The target is a glycosyltransferase family 1 protein from Cyanophyceae.

Target sequence: MPYFLQPFPGDKERSIDLHSRISVSGSGWYRVMRQDAFDKLSSLEQHFKIACRGFVPKKQYLQELFSSKLCFSPFGYGEVCWRDFEAMMTGSLLLKPDMSHLDCYPNVFQPYQTYIPLSWDLSDLDEKVDYYLRHPDERETITRQAFQSMANYFQEQSFPQDSQPFLHRLKLV

Starting nanobody (both chains numbered sequentially): DVQLVESGGGLVQPGGSLRLSCAASESISSSVYMAWYRQGPGEQRELVAVISLAGNTDYADSVKGRFTISRDNAKNMVYLLMSNLRPEDTAVYYCNRNGRGPWGQGTQVTVSS

Predicted structure:
């Protein structure tokens, strides 16, 4: 587990306020949620340093996450997506629509302990972004817990079988 | 415990129009997503249209340009305006909130050539 053997990346020299590079492609519920999310991000760009427009290569994407204080992750093709785990492993605070309706395995999504739940209409996104940008100690407590939960999962649970495709997706530079 | 009651189905000729209605037993002002699904004979239920509180919509490819979803939060109503109906639109249509059960009885739409 080469990536997860690295120390917690709690560097406070993060120049990006919010990372959320999302695509509005696809169909159905998740496309509409991503469109709502994109509209909301556009309204926030006047106030915060946001990485949200366009596509970047994977290496640059991860470098940006290491430089981001927060990561907003709307639902993708399902409620859980690669962005969630990338945020946790890079030390960016994950803000994500409330996951309490899911019985996840592995369940690394614990509200206010490993991620910040948002209402599904994103009406609280502005407030929560502002709050966690202004409270770095509380932010780092949560990002440290999120990082540890990911590390524990790969050591304890189904590392050889369940985690192999996941680890290939989380290649960090 | 929200109940959803679908209505407005019926028998219609190809090329015809129908407007389906969905009445909710409780306020839908907090229901971020409202949707219509349909299920044909022997088929799985499929998403037809979805609308968010923000007004963004999406449609199944088979109905784009023919169907329009709308919602009236003040009246706790969701609508599906169906135009240029085809025999393959024959199905039981269901209203749904947030993509989750429970499902209502549905309303039958039959397009008969």
């Amino acid at each position: 587990m080469p990536y997860f053997l690295q120390p917690f990346p709690g560097d406070k020299e993060r120049s990006i306020d919010l990372h959320s590079r999302i695509s509005v492609s696809g169909s159905g519920w998740y496309r509409v949620m991503r469109q709502d999310a994109f509209d909301k991000l556009s309204s926030l760009e006047q106030h915060f340093k946001i990485a949200c427009r366009g596509f970047v290569p994977k290496k640059q994407y991860l470098q940006e996450l290491f430089s981001s204080k927060l990561c907003f992750s709307p639902f993708g093709y399902g409620e859980v997506c690669w962005r969630d785990f990338e945020a946790m492993m890079t030390g960016s605070l994950l803000l994500k629509p409330d996951m309490s309706h899911l019985d996840c395995y592995p369940n690394v999504f614990q509200p206010y302990q490993t991620y910040i739940p948002l209402s599904w209409d994103l009406s609280d996104l502005d407030e929560k972004v502002d709050y966690y940008l202004r409270h770095p100690d509380e932010r780092e407590t949560i990002t440290r817990q999120a990082f540890q939960s990911m590390a524990n999962y790969f050591q304890e649970q189904s590392f050889p079988q369940d985690s192999q495709p996941f680890l290939h997706r989380l290649k960090l530079v | 415990d929200v109940q959803l009651v679908e209505s407005g189905g019926g028998l219609v000729q190809p090329g015809g129009s129908l407007r389906l209605s969905c009445a909710a037993s409780e306020s839908i002002s907090s229901s971020v997503y409202m949707a219509w699904y349909r299920q044909g004979p022997g088929e799985q239920r499929e998403l037809v249209a979805v609308i968010s509180l923000a007004g963004n919509t999406d449609y199944a490819d088979s109905v784009k340009g023919r169907f329009t979803i709308s919602r009236d939060n003040a009246k706790n109503m969701v609508y599906l305006l169906m135009s240029n109906l085809r025999p393959e639109d024959t199905a039981v249509y269901y209203c749904n909130r947030n993509g989750r059960g429970p499902w209502g009885q549905g309303t039958q739409v039959t397009v008969s050539s």

All structures, and the effect of every sequence change on binding, are computed predictions rather than measurements.

## Variant 1

With Tyr33→Arg and Arg100→Glu, the nanobody is predicted to bind much more weakly, and no reliable complex emerges. Tyr33, in CDR1, had rested against the target's Trp29, Val32 and Met33, while Arg100, in CDR3, only grazed target His101. A charge probably suits that nonpolar patch poorly, although the two effects cannot be separated.

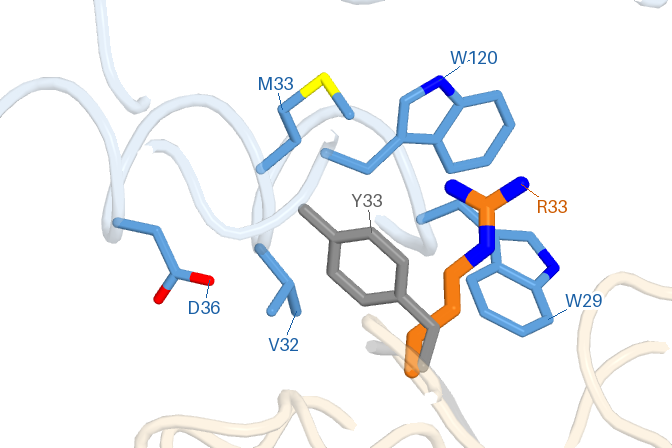
Tyr33→Arg overlaid on the incumbent's pose near target Trp29, Val32 and Met33, with the old side chain gray, the new one orange and target residues blue. These views use one predicted model apiece and draw its polar contacts as dashes; the description keeps to bonds found in a majority of the models.

## Variant 2

Asp58→Asn, in CDR2, is predicted to bind worse than the incumbent, still the starting design. Aspartate formed a salt bridge with target Arg31 and a hydrogen bond to the backbone of target Gly28. Neutral asparagine keeps neither, and a new salt bridge from binder Arg100 to target Glu79 apparently fails to compensate.

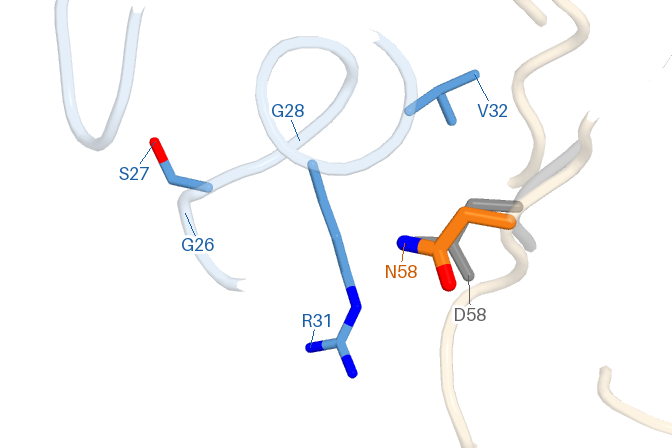
Asp58→Asn beside target Gly28, Arg31 and Val32.

## Variant 3

The CDR3 pair Asn98→Arg and Gly99→Asp leaves predicted binding about the same, and the incumbent stays. The longer arginine lies against target Trp29, which asparagine only brushed, but framework Leu47 loses contact with target Gly28, perhaps offsetting the gain. Position 99 makes no lasting contact either way.

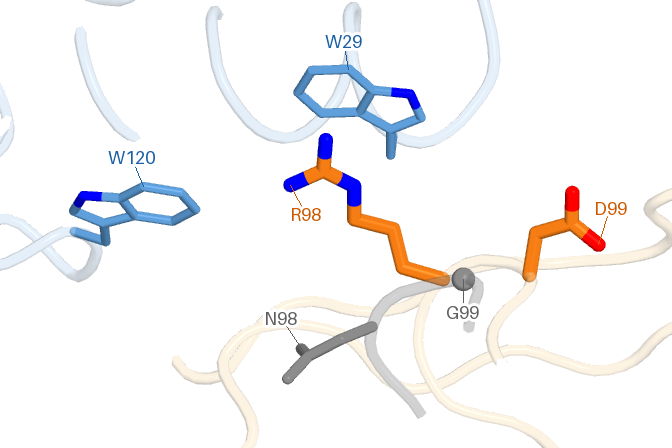
Asn98→Arg and Gly99→Asp with target Trp29 and Trp120, the old binder overlaid on the new pose.

## Variant 4

Combining Val50→Ser and Ser52→Leu in CDR2 gives a variant predicted to bind far worse, with no dependable pose. Val50 had covered target Gly28 and Trp29, and Ser52 hydrogen-bonded to target Asp36. Serine offers less nonpolar surface and leucine has no hydroxyl, so either substitution could be responsible.

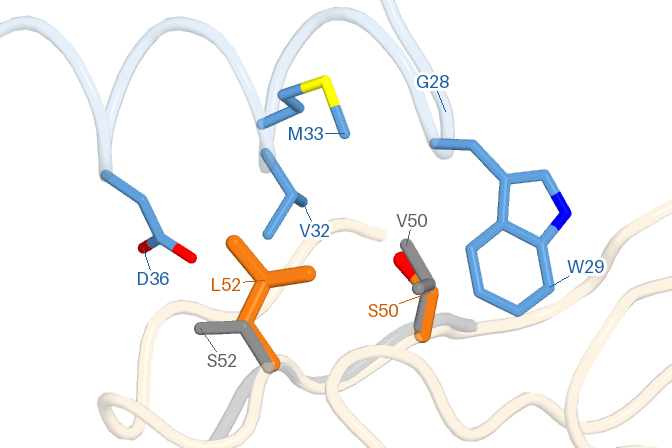
Val50→Ser and Ser52→Leu overlaid on the incumbent's pose near target Gly28, Trp29 and Asp36.

## Variant 5

Asn56→Asp with Asn96→Leu is predicted to bind much more weakly. In CDR2, Asn56 had leaned on target Gln35 and hydrogen-bonded to target Asp36 and Asp39, whereas Asn96 in CDR3 made no stable contact. The variant's placement is uncertain, but replacing a hydrogen-bond donor with a negative charge beside two carboxylates is plausibly costly.

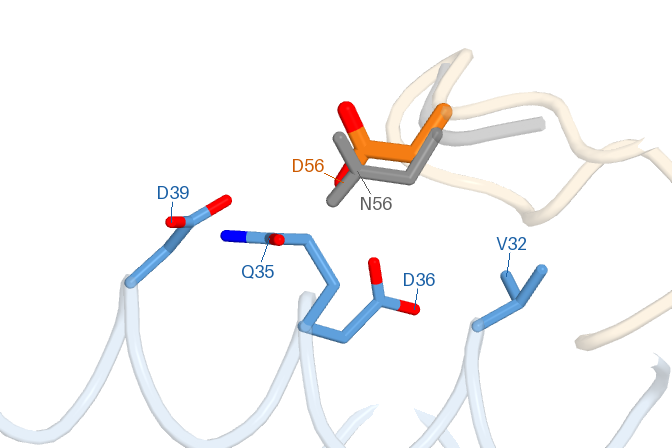
Asn56→Asp overlaid on the incumbent's pose near target Gln35, Asp36 and Asp39.

## Variant 6

The variant carrying Val32→Leu and Asp58→Asn is predicted to bind worse. In CDR1, leucine meets target Trp120 and Asp121 just as valine did. Asn58 retains the backbone hydrogen bond to target Gly28 this time, but the salt bridge to target Arg31 is again missing, a possible reason for the decline.

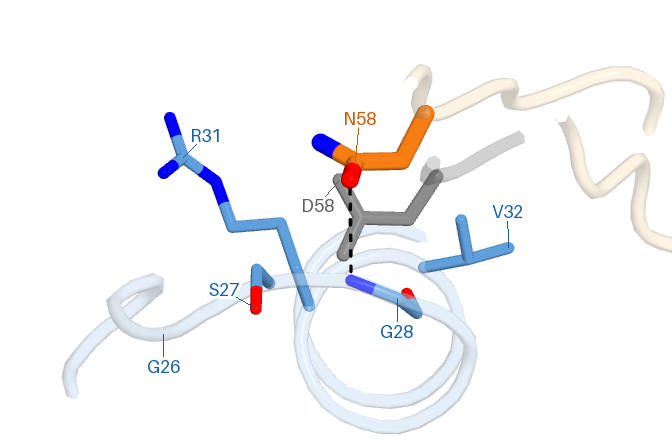
Asp58→Asn beside target Ser27, Gly28 and Arg31.

## Variant 7

Leu53→Arg and Asp58→Gln, both in CDR2, yield a nanobody predicted to bind far more weakly. Leu53 had only skimmed target Asp121, and glutamine cannot reproduce the charge pairing of Asp58 with target Arg31. With no credible pose, the size of the loss is unexplained.

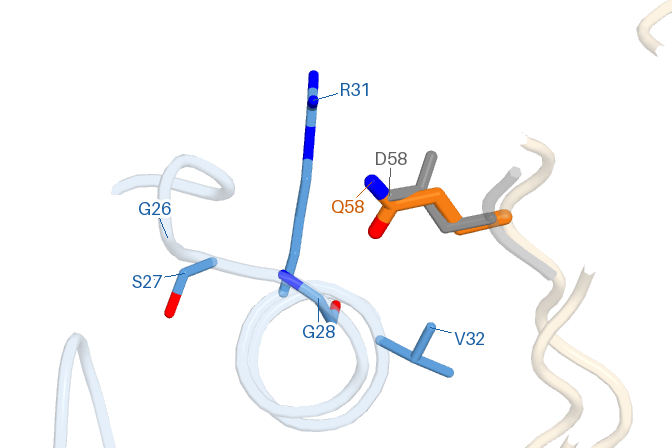
Asp58→Gln with target Gly28 and Arg31.

## Variant 8

Tyr33→Trp is predicted to bind about as well as the incumbent and is not retained. The larger ring keeps target Met33 and reaches target Trp120, but gives up target Trp29 and Val32. Binder Leu53 and Asp58 also gain packing, and the overall exchange appears roughly even.

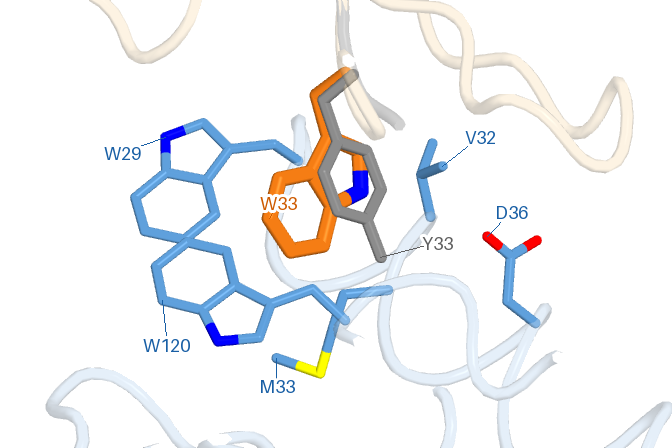
Tyr33→Trp among target Trp29, Val32, Met33 and Trp120.

## Variant 9

With Ala35→Val in CDR1 and Asn98→Gly in CDR3, the design is predicted to bind much worse and cannot be placed reliably. Ala35 had no persistent target contact and Asn98 only a glancing one with target Trp29, so lost contacts explain little. Added bulk or a looser loop might disturb the binding surface.

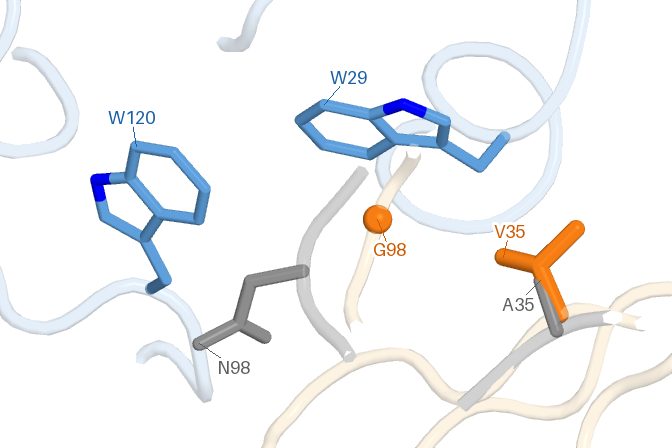
Ala35→Val and Asn98→Gly with target Trp29 and Trp120.

## Variant 10

Val50→Tyr together with Leu53→Phe is predicted to bind far more weakly, leaving no trustworthy complex. Val50 sat against target Gly28 and Trp29, where a large ring may not fit. Leu53 was peripheral, near target Asp121, but a contribution from its replacement cannot be excluded.

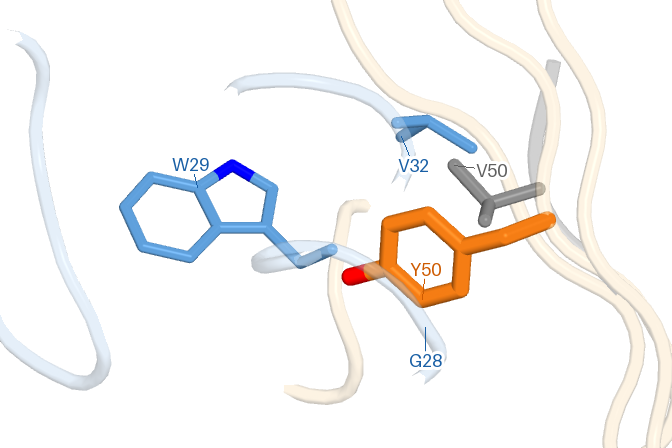
Val50→Tyr with target Gly28, Trp29 and Val32.

## Variant 11

Tyr33→Phe is predicted to bind more tightly and becomes the incumbent. Phenylalanine preserves tyrosine's contacts with target Trp29, Val32 and Met33 and adds target Trp120, which binder Asn98 now also touches. Removing the hydroxyl probably suits this hydrophobic patch, and the ring reaches Trp120 without the sacrifices that tryptophan made.

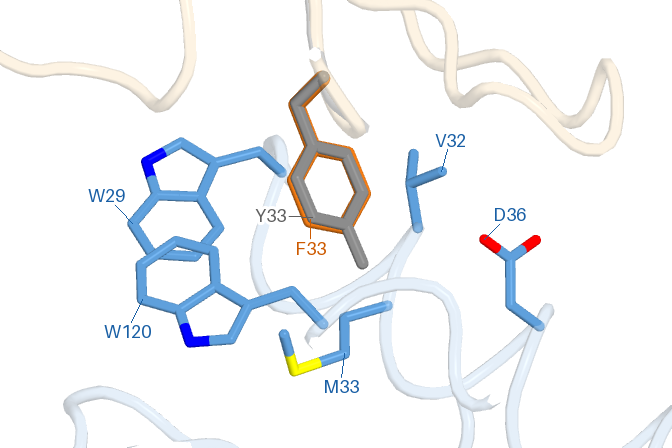
Tyr33→Phe among target Trp29, Val32, Met33 and Trp120.

## Variant 12

On the Phe33 background, Asn56→Leu is predicted to bind much more weakly, with no convincing pose. Leucine is similar in size to asparagine but cannot donate hydrogen bonds to target Asp36 and Asp39. This single substitution suggests that the amide's bonding matters, consistent with variant 5.

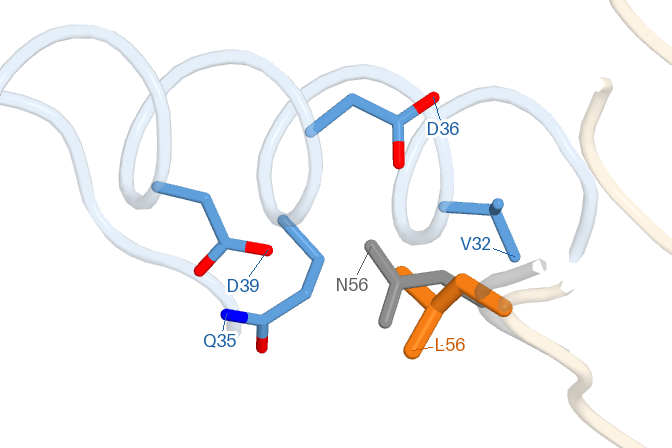
Asn56→Leu overlaid on the incumbent's pose near target Gln35, Asp36 and Asp39.

## Variant 13

Ile28→Ser with Asp58→Asn is predicted to bind better, and both are carried forward. Binder position 28, in CDR1, makes no sustained contact before or after. Asn58 keeps the hydrogen bond to the target's Gly28 backbone, stays against Arg31 and adds Ser27. In this incumbent, Asp58 already lacked its salt bridge, so losing the charge may cost less than in variants 2 and 6. Neither substitution can be credited alone.

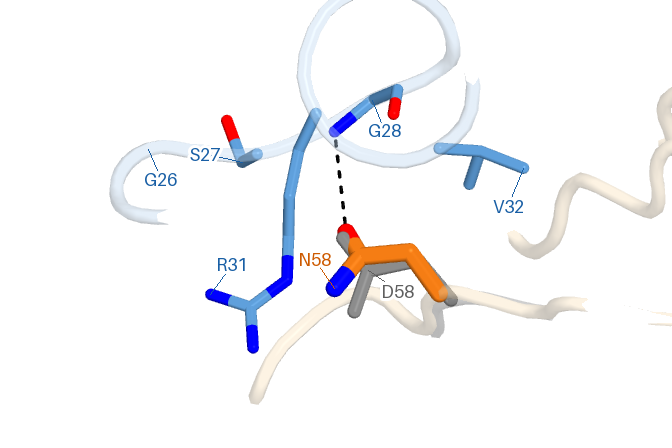
Asp58→Asn beside target Ser27, Gly28 and Arg31.

## Variant 14

The pair Asn58→Phe and Asn98→Lys is predicted to bind more tightly, making this variant the incumbent. Phe58 trades the backbone hydrogen bond for packing across target Ser27, Gly28 and Arg31. Lys98 extends its position's contacts from target Trp29 to Met33 and Trp120 as well. Binder Ala35 and framework Tyr37 also close around Trp29, the latter with a hydrogen bond. Broader packing may explain the gain, though each substitution's share is unknown.

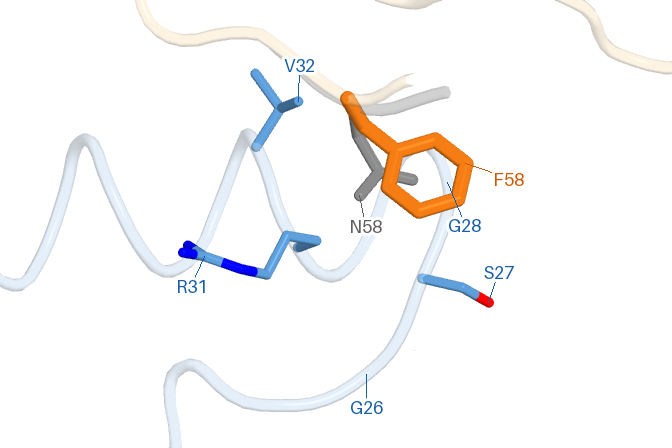
Asn58→Phe beside target Ser27, Gly28 and Arg31.

## Variant 15

With Val50→Trp and Lys98→Phe, the nanobody is predicted to bind far worse, and its position on the target is unresolved. Val50 had nestled against target Gly28, Trp29 and Val32, and Lys98 against target Trp29, Met33 and Trp120. Two rigid rings may overcrowd the space around Trp29.

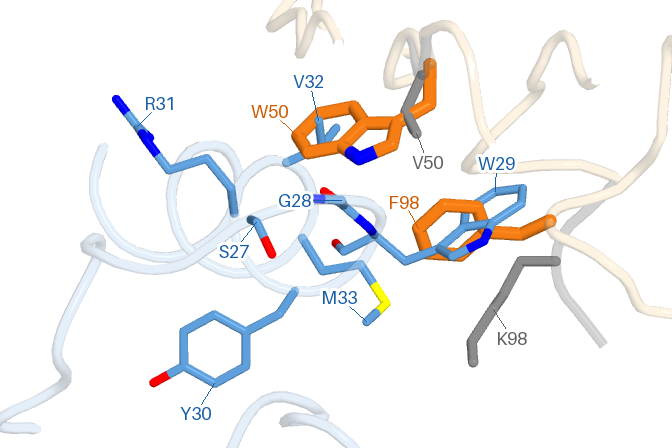
Val50→Trp and Lys98→Phe overlaid on the incumbent's pose near target Gly28, Trp29, Val32 and Met33.

## Variant 16

Phe58→Gln is predicted to bind more weakly, so phenylalanine stays. Glutamine still meets target Gly28 and Arg31 but exchanges Ser27 for Val32, while binder Leu47 shifts from target Gly28 to Trp29. A flat ring probably covers this loop and the adjoining arginine better than a flexible amide side chain.

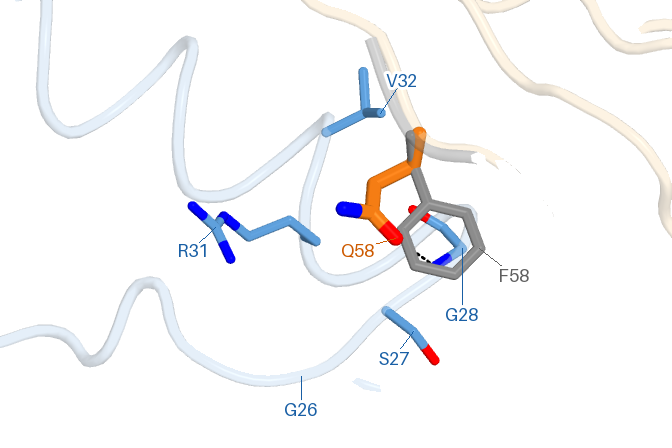
Phe58→Gln beside target Ser27, Gly28, Arg31 and Val32.

## What the predictions favor

The best design is variant 14, carrying Ile28→Ser, Tyr33→Phe, Asp58→Phe and Asn98→Lys relative to the start. It is predicted to bind far more tightly than the starting nanobody, with a confidently modelled interface.

Final sequence: DVQLVESGGGLVQPGGSLRLSCAASESSSSSVFMAWYRQGPGEQRELVAVISLAGNTFYADSVKGRFTISRDNAKNMVYLLMSNLRPEDTAVYYCNRKGRGPWGQGTQVTVSS

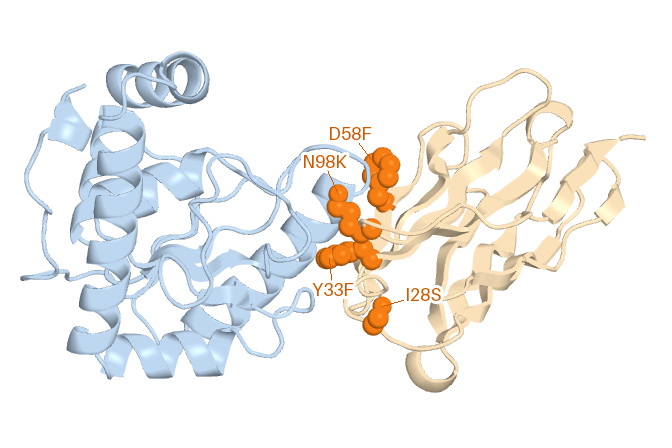
The final complex, with the target pale blue, the binder pale orange and side chains that differ from the start as orange spheres.

The predictions favor enclosing target Trp29 with binder Phe33, Ala35, Tyr37, Val50 and Lys98, while binder Val32 and Lys98 meet target Trp120. Position 33 does best with phenylalanine, ahead of tyrosine and tryptophan. Position 50 appears to need a compact hydrophobic side chain, and position 98 accommodates a long, flexible one, although both were changed only in pairs.

Target Asp36 and Asp39 call for hydrogen-bond donors, supplied by binder Ser52 and Asn56. Against target Gly28 and Arg31, aspartate at position 58 outperforms asparagine on the starting background, where it forms a salt bridge, and phenylalanine outperforms glutamine on the final one.

The clearest substitution to avoid is leucine at position 56. Paired substitutions also caution against arginine at 33, serine or large rings at 50, leucine at 52 and a negative charge at 56.